# Reading a minibinder's interface with acetylglutamate kinase

The starting design is a 68-residue, three-helix minibinder that rests mainly on its third helix against acetylglutamate kinase from Alphaproteobacteria. Every structure and binding outcome here is computed rather than measured.

Target sequence: MSEGSDIADWQAPGLGEIEALALAAIAALPGVYAAAARAVVLRVEDFAPEEMLREMEMDSPFELTGLYEGIPLTEKSVMDQPMGPDTIWLFRRPILDEWVERGNVTLGELVTHVLVHELAHHFGWSDADIARVDPWWD

Starting binder: SDELREELKKAAKYVVEQAKEQGVELTADEVHEFIKSVLPFEPSENQILFLRLLAKQIAKKKGLKISR

Here is the predicted structure of the unmutated complex.
């Protein structure tokens, strides 16, 4: 099987392929960040639900490649009740569209970028640690 | 195999040529129907999506637009 097997299969990458790439990206995180990322539920869907798009004020479902859905840590500290696990969403169709539009990254690099940037903004990770797992972005 | 891959590439190129001839952005439904009409077999949804993505990549290099 050749290195370009995903294109040689003549099918667009599926939800499972996006999920596998996201799990690989999580596994590559520095240990202190990987523990936080592993506690988050990963969901992969073709498009964001309409309610989510409305809340994010998105006119097109193609504008949202991923989203961290959870309560900011400052808000969690004032709540009396335990919260369920946070969720990180990846949206297959916008991701595939951006992959083709960029034309210069592998799908794994793009999935890593989307995932890491959502997690980093939420958890406040350092630019240096982000660059170790997402070095080809820019 | 290589022959099937070439059929798929030809289908993507035909979609791009239709966009050029019509002078307007093709809709997703138009691209879908065109792909189905050109292939000698019934494509799966993921094969159709692959061809739309490939056609979009080719169109981008030519300065043409194909709908998302």
């Amino acid at each position: 099987m050749s290195e370009g097997s995903d294109i040689a299969d003549w099918q667009a990458p599926g939800l499972g392929e996006i999920e596998a790439l996201a799990l690989a990206a999580i596994a590559a995180l520095p240990g202190v960040y990987a523990a936080a990322a592993r506690a988050v539920v990963l969901r992969v869907e073709d498009f964001a639900p309409e309610e989510m798009l409305r809340e994010m004020e998105m006119d097109s479902p193609f504008e949202l490649t991923g989203l961290y859905e959870g309560i900011p840590l400052t808000e969690k500290s004032v709540m009396d009740q335990p919260m369920g696990p946070d969720t990180i969403w990846l949206f297959r169709r916008p991701i595939l569209d951006e992959w083709v539009e960029r034309g210069n990254v592998t799908l794994g690099e793009l999935v890593t970028h989307v995932l890491v940037h959502e997690l980093a903004h939420h958890f406040g990770w350092s630019d240096a640690d982000i660059a170790r797992v997402d070095p080809w972005w820019d | 195999s290589d022959e099937l891959r070439e059929e798929l590439k030809k289908a993507a190129k035909y979609v791009v040529e239709q966009a050029k001839e019509q002078g307007v952005e093709l809709t997703a439904d138009e691209v879908h129907e065109f792909i189905k009409s050109v292939l000698p077999f019934e494509p799966s949804e993921n094969q159709i999506l692959f061809l739309r993505l490939l056609a979009k990549q080719i169109a981008k290099k030519k300065g043409l637009k194909i709908s998302r």

On the binder's third helix, Phe50 lies against target Ile7, Trp10, Gln11 and Ala12, Leu53 meets target Leu96 and Val100, and Lys56 forms a salt bridge with target Asp97. From the first helix, Arg5 and Leu8 reach target Trp10. This design is the current lead until a mutant improves on it.

## Arg52 to Leu and Arg68 to Lys

Is this mutant worth pursuing for binding? Not on the prediction, which is about the same, so the lead stays. Leu52 removes a positive charge near target Arg93 but finds no steady partner. Lys68 preserves arginine's contact with target Phe62 and its salt bridge to target Asp97.

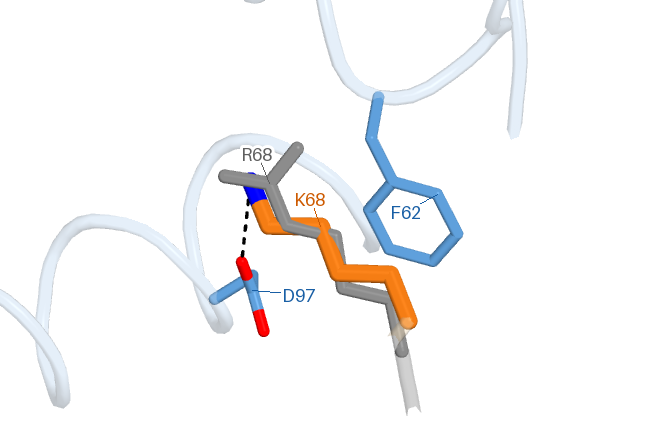
Arg68 to Lys beside target Phe62 and Asp97, with the old side chain gray, the new one orange and target residues blue. Dashes in these pictures mark polar contacts in a single prediction; some don't hold up in repeat predictions, and the text doesn't count them.

## Arg52 to His

Is the His52 mutant a stronger binder than the current lead, or a weaker one? A much stronger one by prediction, and it becomes the lead. Histidine makes no steady contact, but binder Lys56 gains a salt bridge to target Glu101. Relief of repulsion from target Arg93 may help, though it is an incomplete explanation: the leucine mutant also removes that charge, without benefit.

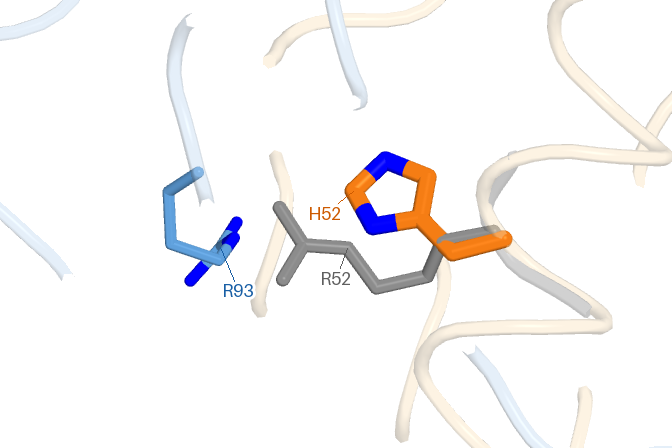
Arg52 to His beside target Arg93.

## Glu7 to Asn and Leu49 to Val

Is this mutant worse at binding than the current lead? No, it is predicted to be better, and both mutations carry forward. Asn7 grazes target Asp9, where glutamate has no steady contact, while the smaller Val49 retains target Ala12 and Arg93.

The pose shifts: binder Leu4 moves onto target Pro13 and Trp99, and binder Arg5 leaves target Trp10 to hydrogen-bond with the Trp99 backbone. This seating may explain the gain, but neither mutation can be credited alone.

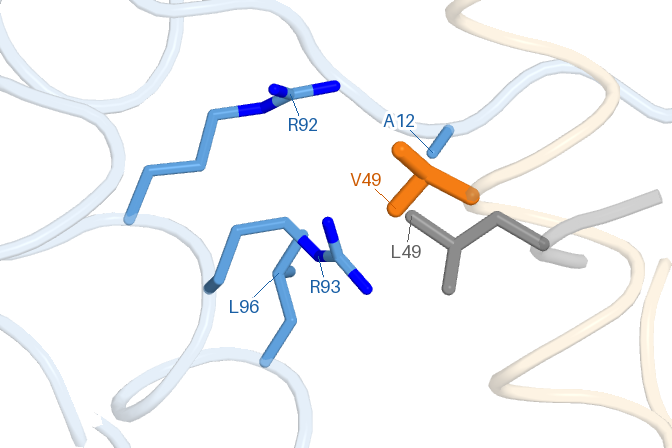
Leu49 to Val among target Ala12, Arg92, Arg93 and Leu96.

## Asn7 to Glu and His52 to Arg

If both positions revert, does binding suffer? Yes, predicted binding falls sharply, and the lead stays. Arg52 replaces histidine's hydrogen bond to target Asp97, present in the lead's shifted pose, with a salt bridge, but returns positive charge near target Arg93. Glu7 loses the light contact with target Asp9. Like charges at either site may be why binder Leu4 and Arg5 lose contacts with target Trp99.

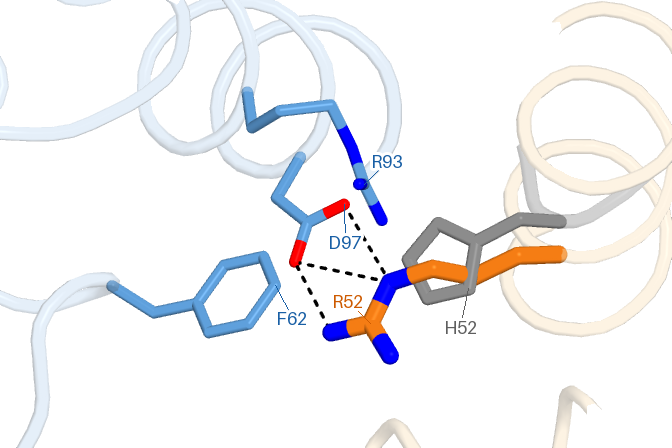
His52 to Arg near target Phe62, Arg93 and Asp97.

## Tyr14 to Leu and Phe41 to Ile

What do these mutations do to affinity? They leave predicted affinity about unchanged and are not kept. On the first helix, Tyr14 rests against target Ser2 and Trp10, whereas leucine only brushes Ser5 and Trp10. Binder loop position 41 loses target Ile7. Both aromatic rings appear dispensable.

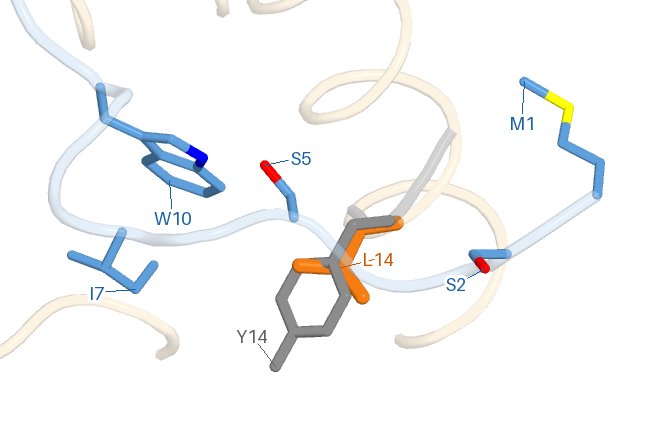
Tyr14 to Leu near target Ser2, Ser5 and Trp10.

## Ala11 to Gly

How does the Gly11 mutant bind compared with the current lead? Far more weakly, the prediction says, so alanine stays. Its methyl group touches target Trp10, and without it the binder cannot be placed reliably. Glycine probably costs both that contact and some stability in the first helix.

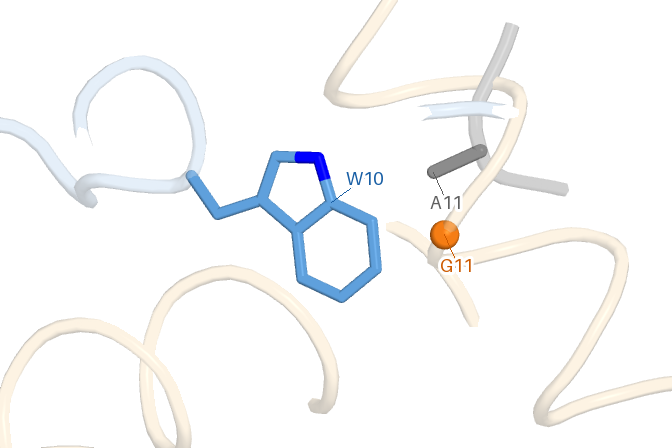
Ala11 to Gly beside target Trp10.

## Gln47 to Tyr and Leu54 to Asp

Is this pair worth pursuing? No, it is predicted to bind far worse, with no dependable pose. In the lead's third helix, Gln47 meets target Gln11 and Leu54 meets target Trp10. Putting a charge against that ring is plausibly costly, although the bulky tyrosine may contribute.

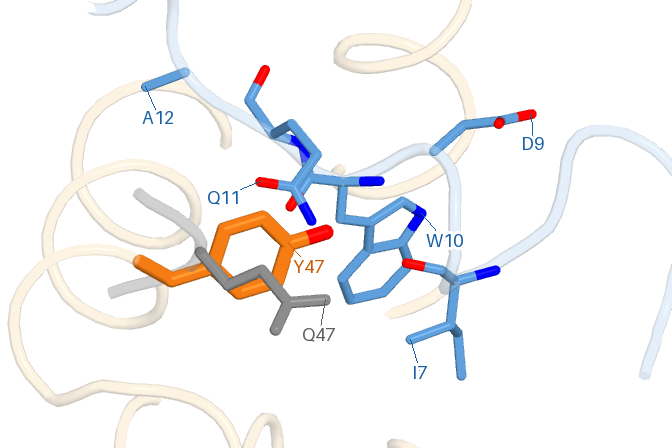
Gln47 to Tyr, laid onto the earlier pose, near target Ile7, Trp10 and Gln11.

## Asp2 to Leu and Arg68 to Phe

Does this pair make a stronger binder or a weaker one? A far weaker one in the model, and it is dropped. In the lead, Asp2 touches target Thr106, while Arg68, at the binder's other end, meets target Phe62 and Asp97. Phenylalanine cannot supply the Asp97 salt bridge, but the mutant's placement is uncertain and either mutation could be responsible.

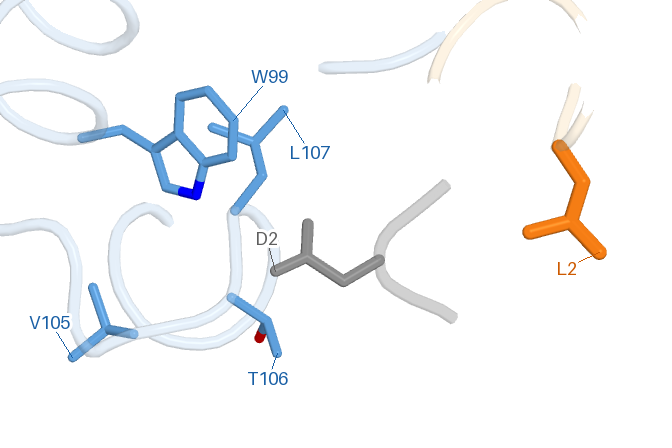
Asp2 to Leu, laid onto the earlier pose, near target Trp99, Val105 and Thr106.

## Arg5 to Ala and Gln47 to Val

Does this mutant bind worse than the current lead? Yes, predicted binding is worse, so the lead stands. Arg5 hydrogen-bonds to the backbone of target Trp99 and Val105, which alanine's side chain cannot do. Ala5 settles on target Trp10, and Val47 trades target Gln11 for Ile7. Losing the arginine may release the first helix from its seat.

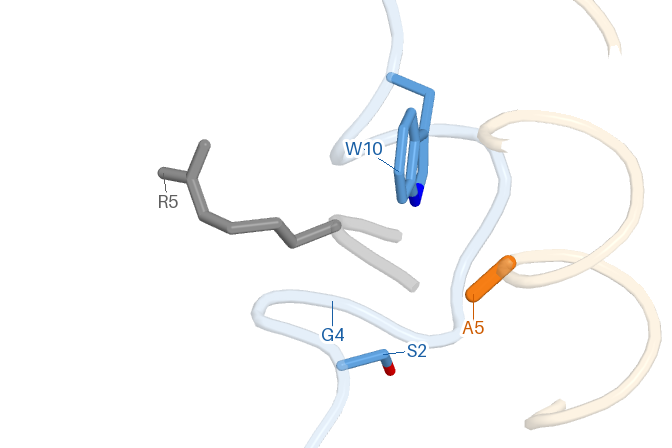
Arg5 to Ala near target Ser2, Gly4 and Trp10, with the old binder laid onto the new pose.

## Leu4 to Met and Arg5 to Thr

Would binding suffer with these mutations? Yes, it is expected to suffer greatly, and neither is kept. Met4 loses leucine's contacts with target Pro13 and Trp99. Thr5, probably too short for arginine's hydrogen bonds, ends up against target Trp10 as the pose shifts.

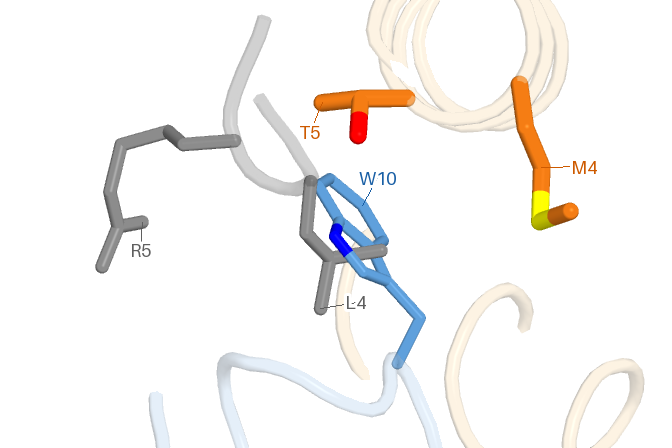
Arg5 to Thr and Leu4 to Met near target Trp10, with the old binder laid onto the new pose.

## Phe50 to Ser and Leu53 to Glu

What happens to affinity with this pair? Computed affinity drops steeply, no trustworthy pose emerges, and the lead stays. Phe50 covers target Trp10, Gln11 and Ala12, while Leu53 covers target Leu96 and Val100. A small polar residue and an acid are likely poor partners for these largely nonpolar surfaces.

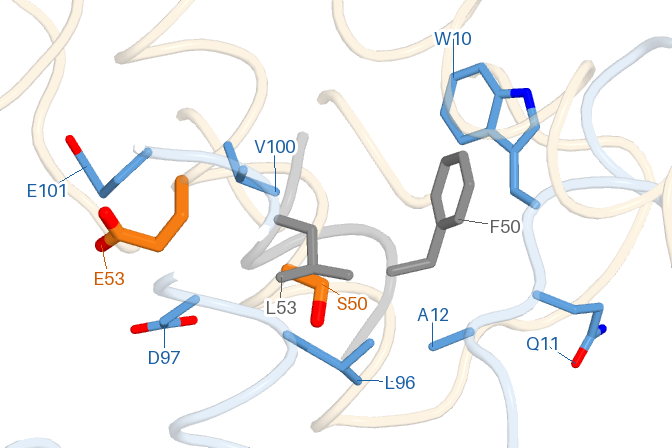
Phe50 to Ser and Leu53 to Glu, laid onto the earlier pose, near target Trp10, Ala12, Leu96 and Val100.

## Leu51 to Phe

How does the Phe51 mutant compare with the current lead? It is predicted to bind much more weakly and is set aside. This third-helix position loses target Trp10, and binder Arg5 loses its hold on target Trp99. The larger ring may not fit where leucine does.

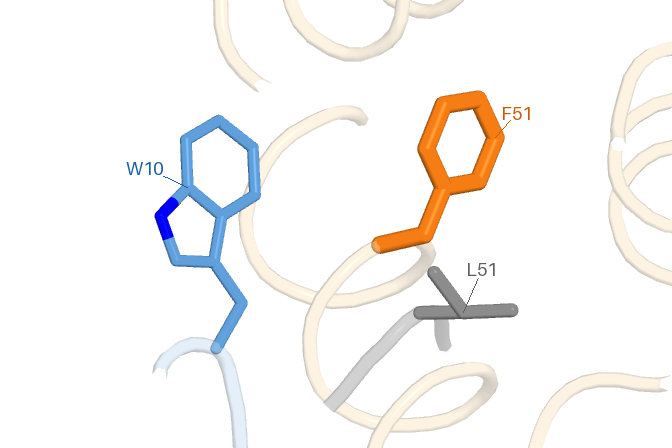
Leu51 to Phe beside target Trp10.

## His52 to Glu and Lys61 to Glu

Is this mutant worth pursuing for binding? Yes, it is predicted to bind better and becomes the lead. Glu52 gives up histidine's hydrogen bond to target Asp97 and lightly touches target Arg93, whose positive charge may suit an acid. Binder Lys56 gains contact with target Val100. Position 61, also on the third helix, has no steady target contact before or after, but a contribution from it cannot be excluded.

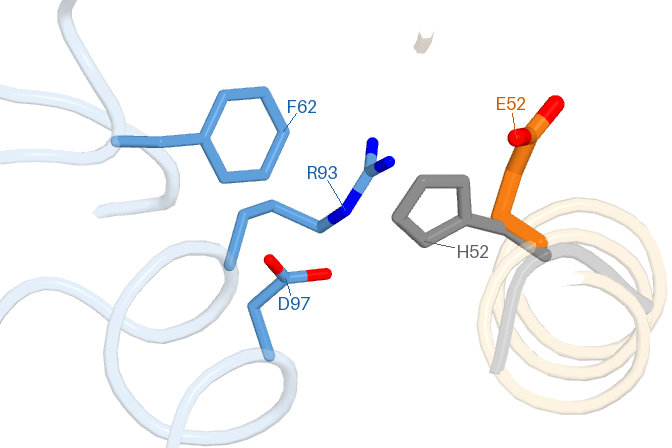
His52 to Glu near target Phe62, Arg93 and Asp97.

## Leu8 to Phe

Which describes the Phe8 mutant, stronger or weaker? Much weaker by prediction, so leucine stays. Leu8 rests on target Trp99, and phenylalanine keeps that contact while adding target Val100. The contacts do not explain the loss.

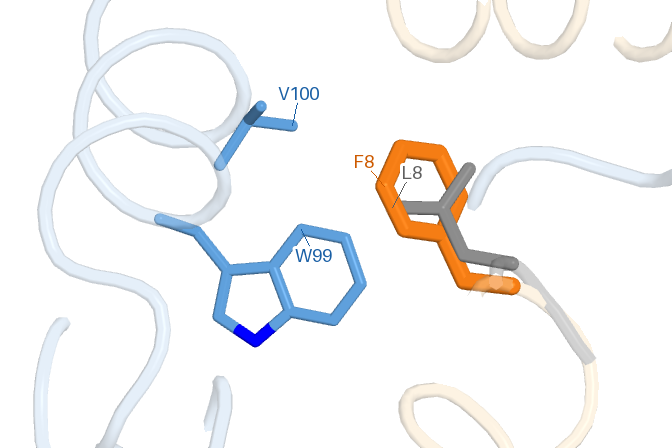
Leu8 to Phe beside target Trp99 and Val100.

## Ala11 to Ile and Leu54 to Phe

Is this mutant a worse binder than the current lead? Yes, far worse in the model, and it is dropped. Ile11 still touches target Trp10, but Phe54 leaves that ring for target Val100. The pose shifts, and binder Arg5 and Leu8 lose contacts with target Trp99. Crowding around Trp10 is a plausible cause.

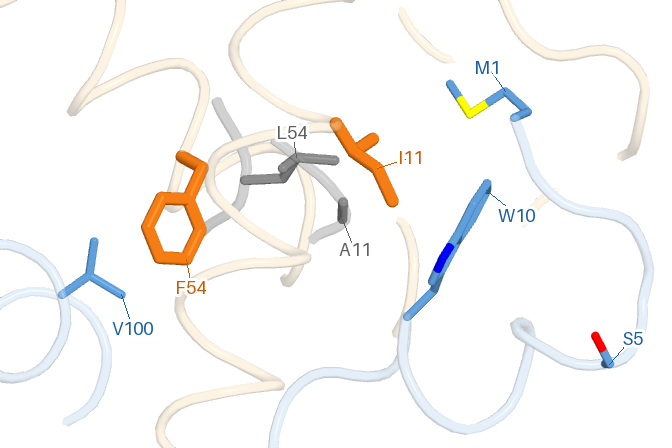
Ala11 to Ile and Leu54 to Phe near target Trp10 and Val100.

## Gln18 to Arg and Gln47 to Arg

If both glutamines become arginine, does binding suffer? Yes, predicted binding is much poorer, and neither is kept. Position 18, on the first helix, has no steady contact either way. Arg47 exchanges contact with target Gln11 for hydrogen bonds to the backbone of target Ile7 and Trp10. These may favor the shifted pose, in which binder Leu4 and Arg5 give up contacts with target Trp99.

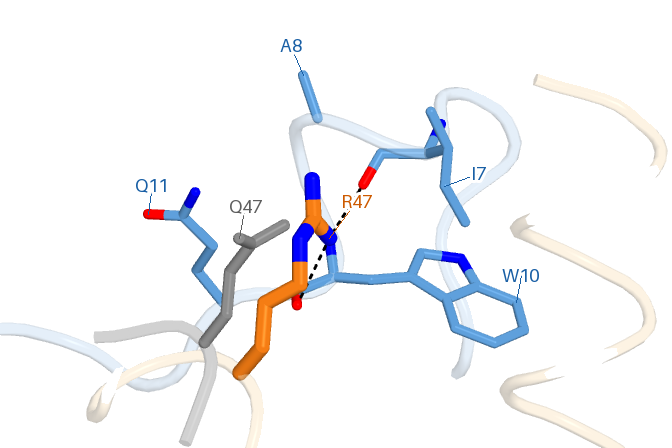
Gln47 to Arg near target Ile7, Trp10 and Gln11.

## The resulting design and what the target wants

The best design carries Glu7 to Asn, Leu49 to Val, Arg52 to Glu and Lys61 to Glu. It is predicted to bind far better than the start, with a confidently modelled interface.

Final binder: SDELRENLKKAAKYVVEQAKEQGVELTADEVHEFIKSVLPFEPSENQIVFLELLAKQIAKEKGLKISR

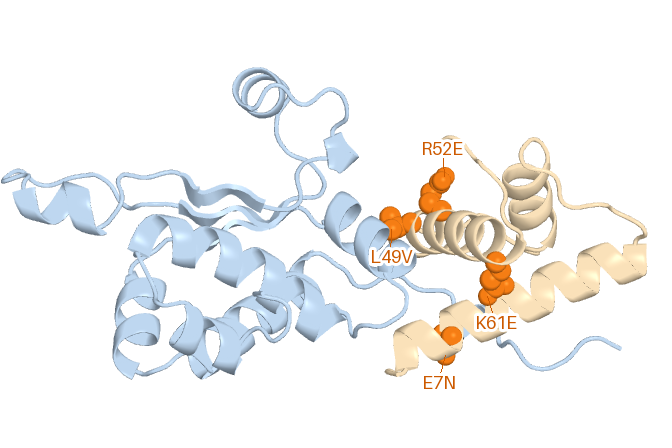
The final complex, with the target pale blue, the binder pale orange and side chains that differ from the start as orange spheres.

The predictions favor a binder that engages two target tryptophans. Around Trp10, they favor small Ala11 with hydrophobic Phe50, Leu51 and Leu54 on the binder. At Trp99, they favor binder Leu4 and Leu8, with a long hydrogen-bond donor, Arg5, reaching the target backbone.

Along the binder's third helix, the favored arrangement has nonpolar Leu53 against target Leu96 and Val100, Asn46 hydrogen-bonded to target Ala12 and Arg92, and Lys56 paired with target Asp97 and Glu101, though Asn46 and Lys56 are never varied. Near target Arg93, designs with histidine or glutamate at binder position 52 fare best.

The predictions argue against glycine at binder position 11, extra bulk beside either tryptophan, polar replacements in the hydrophobic face, and new contacts that come at the cost of the first helix's seat on target Trp99.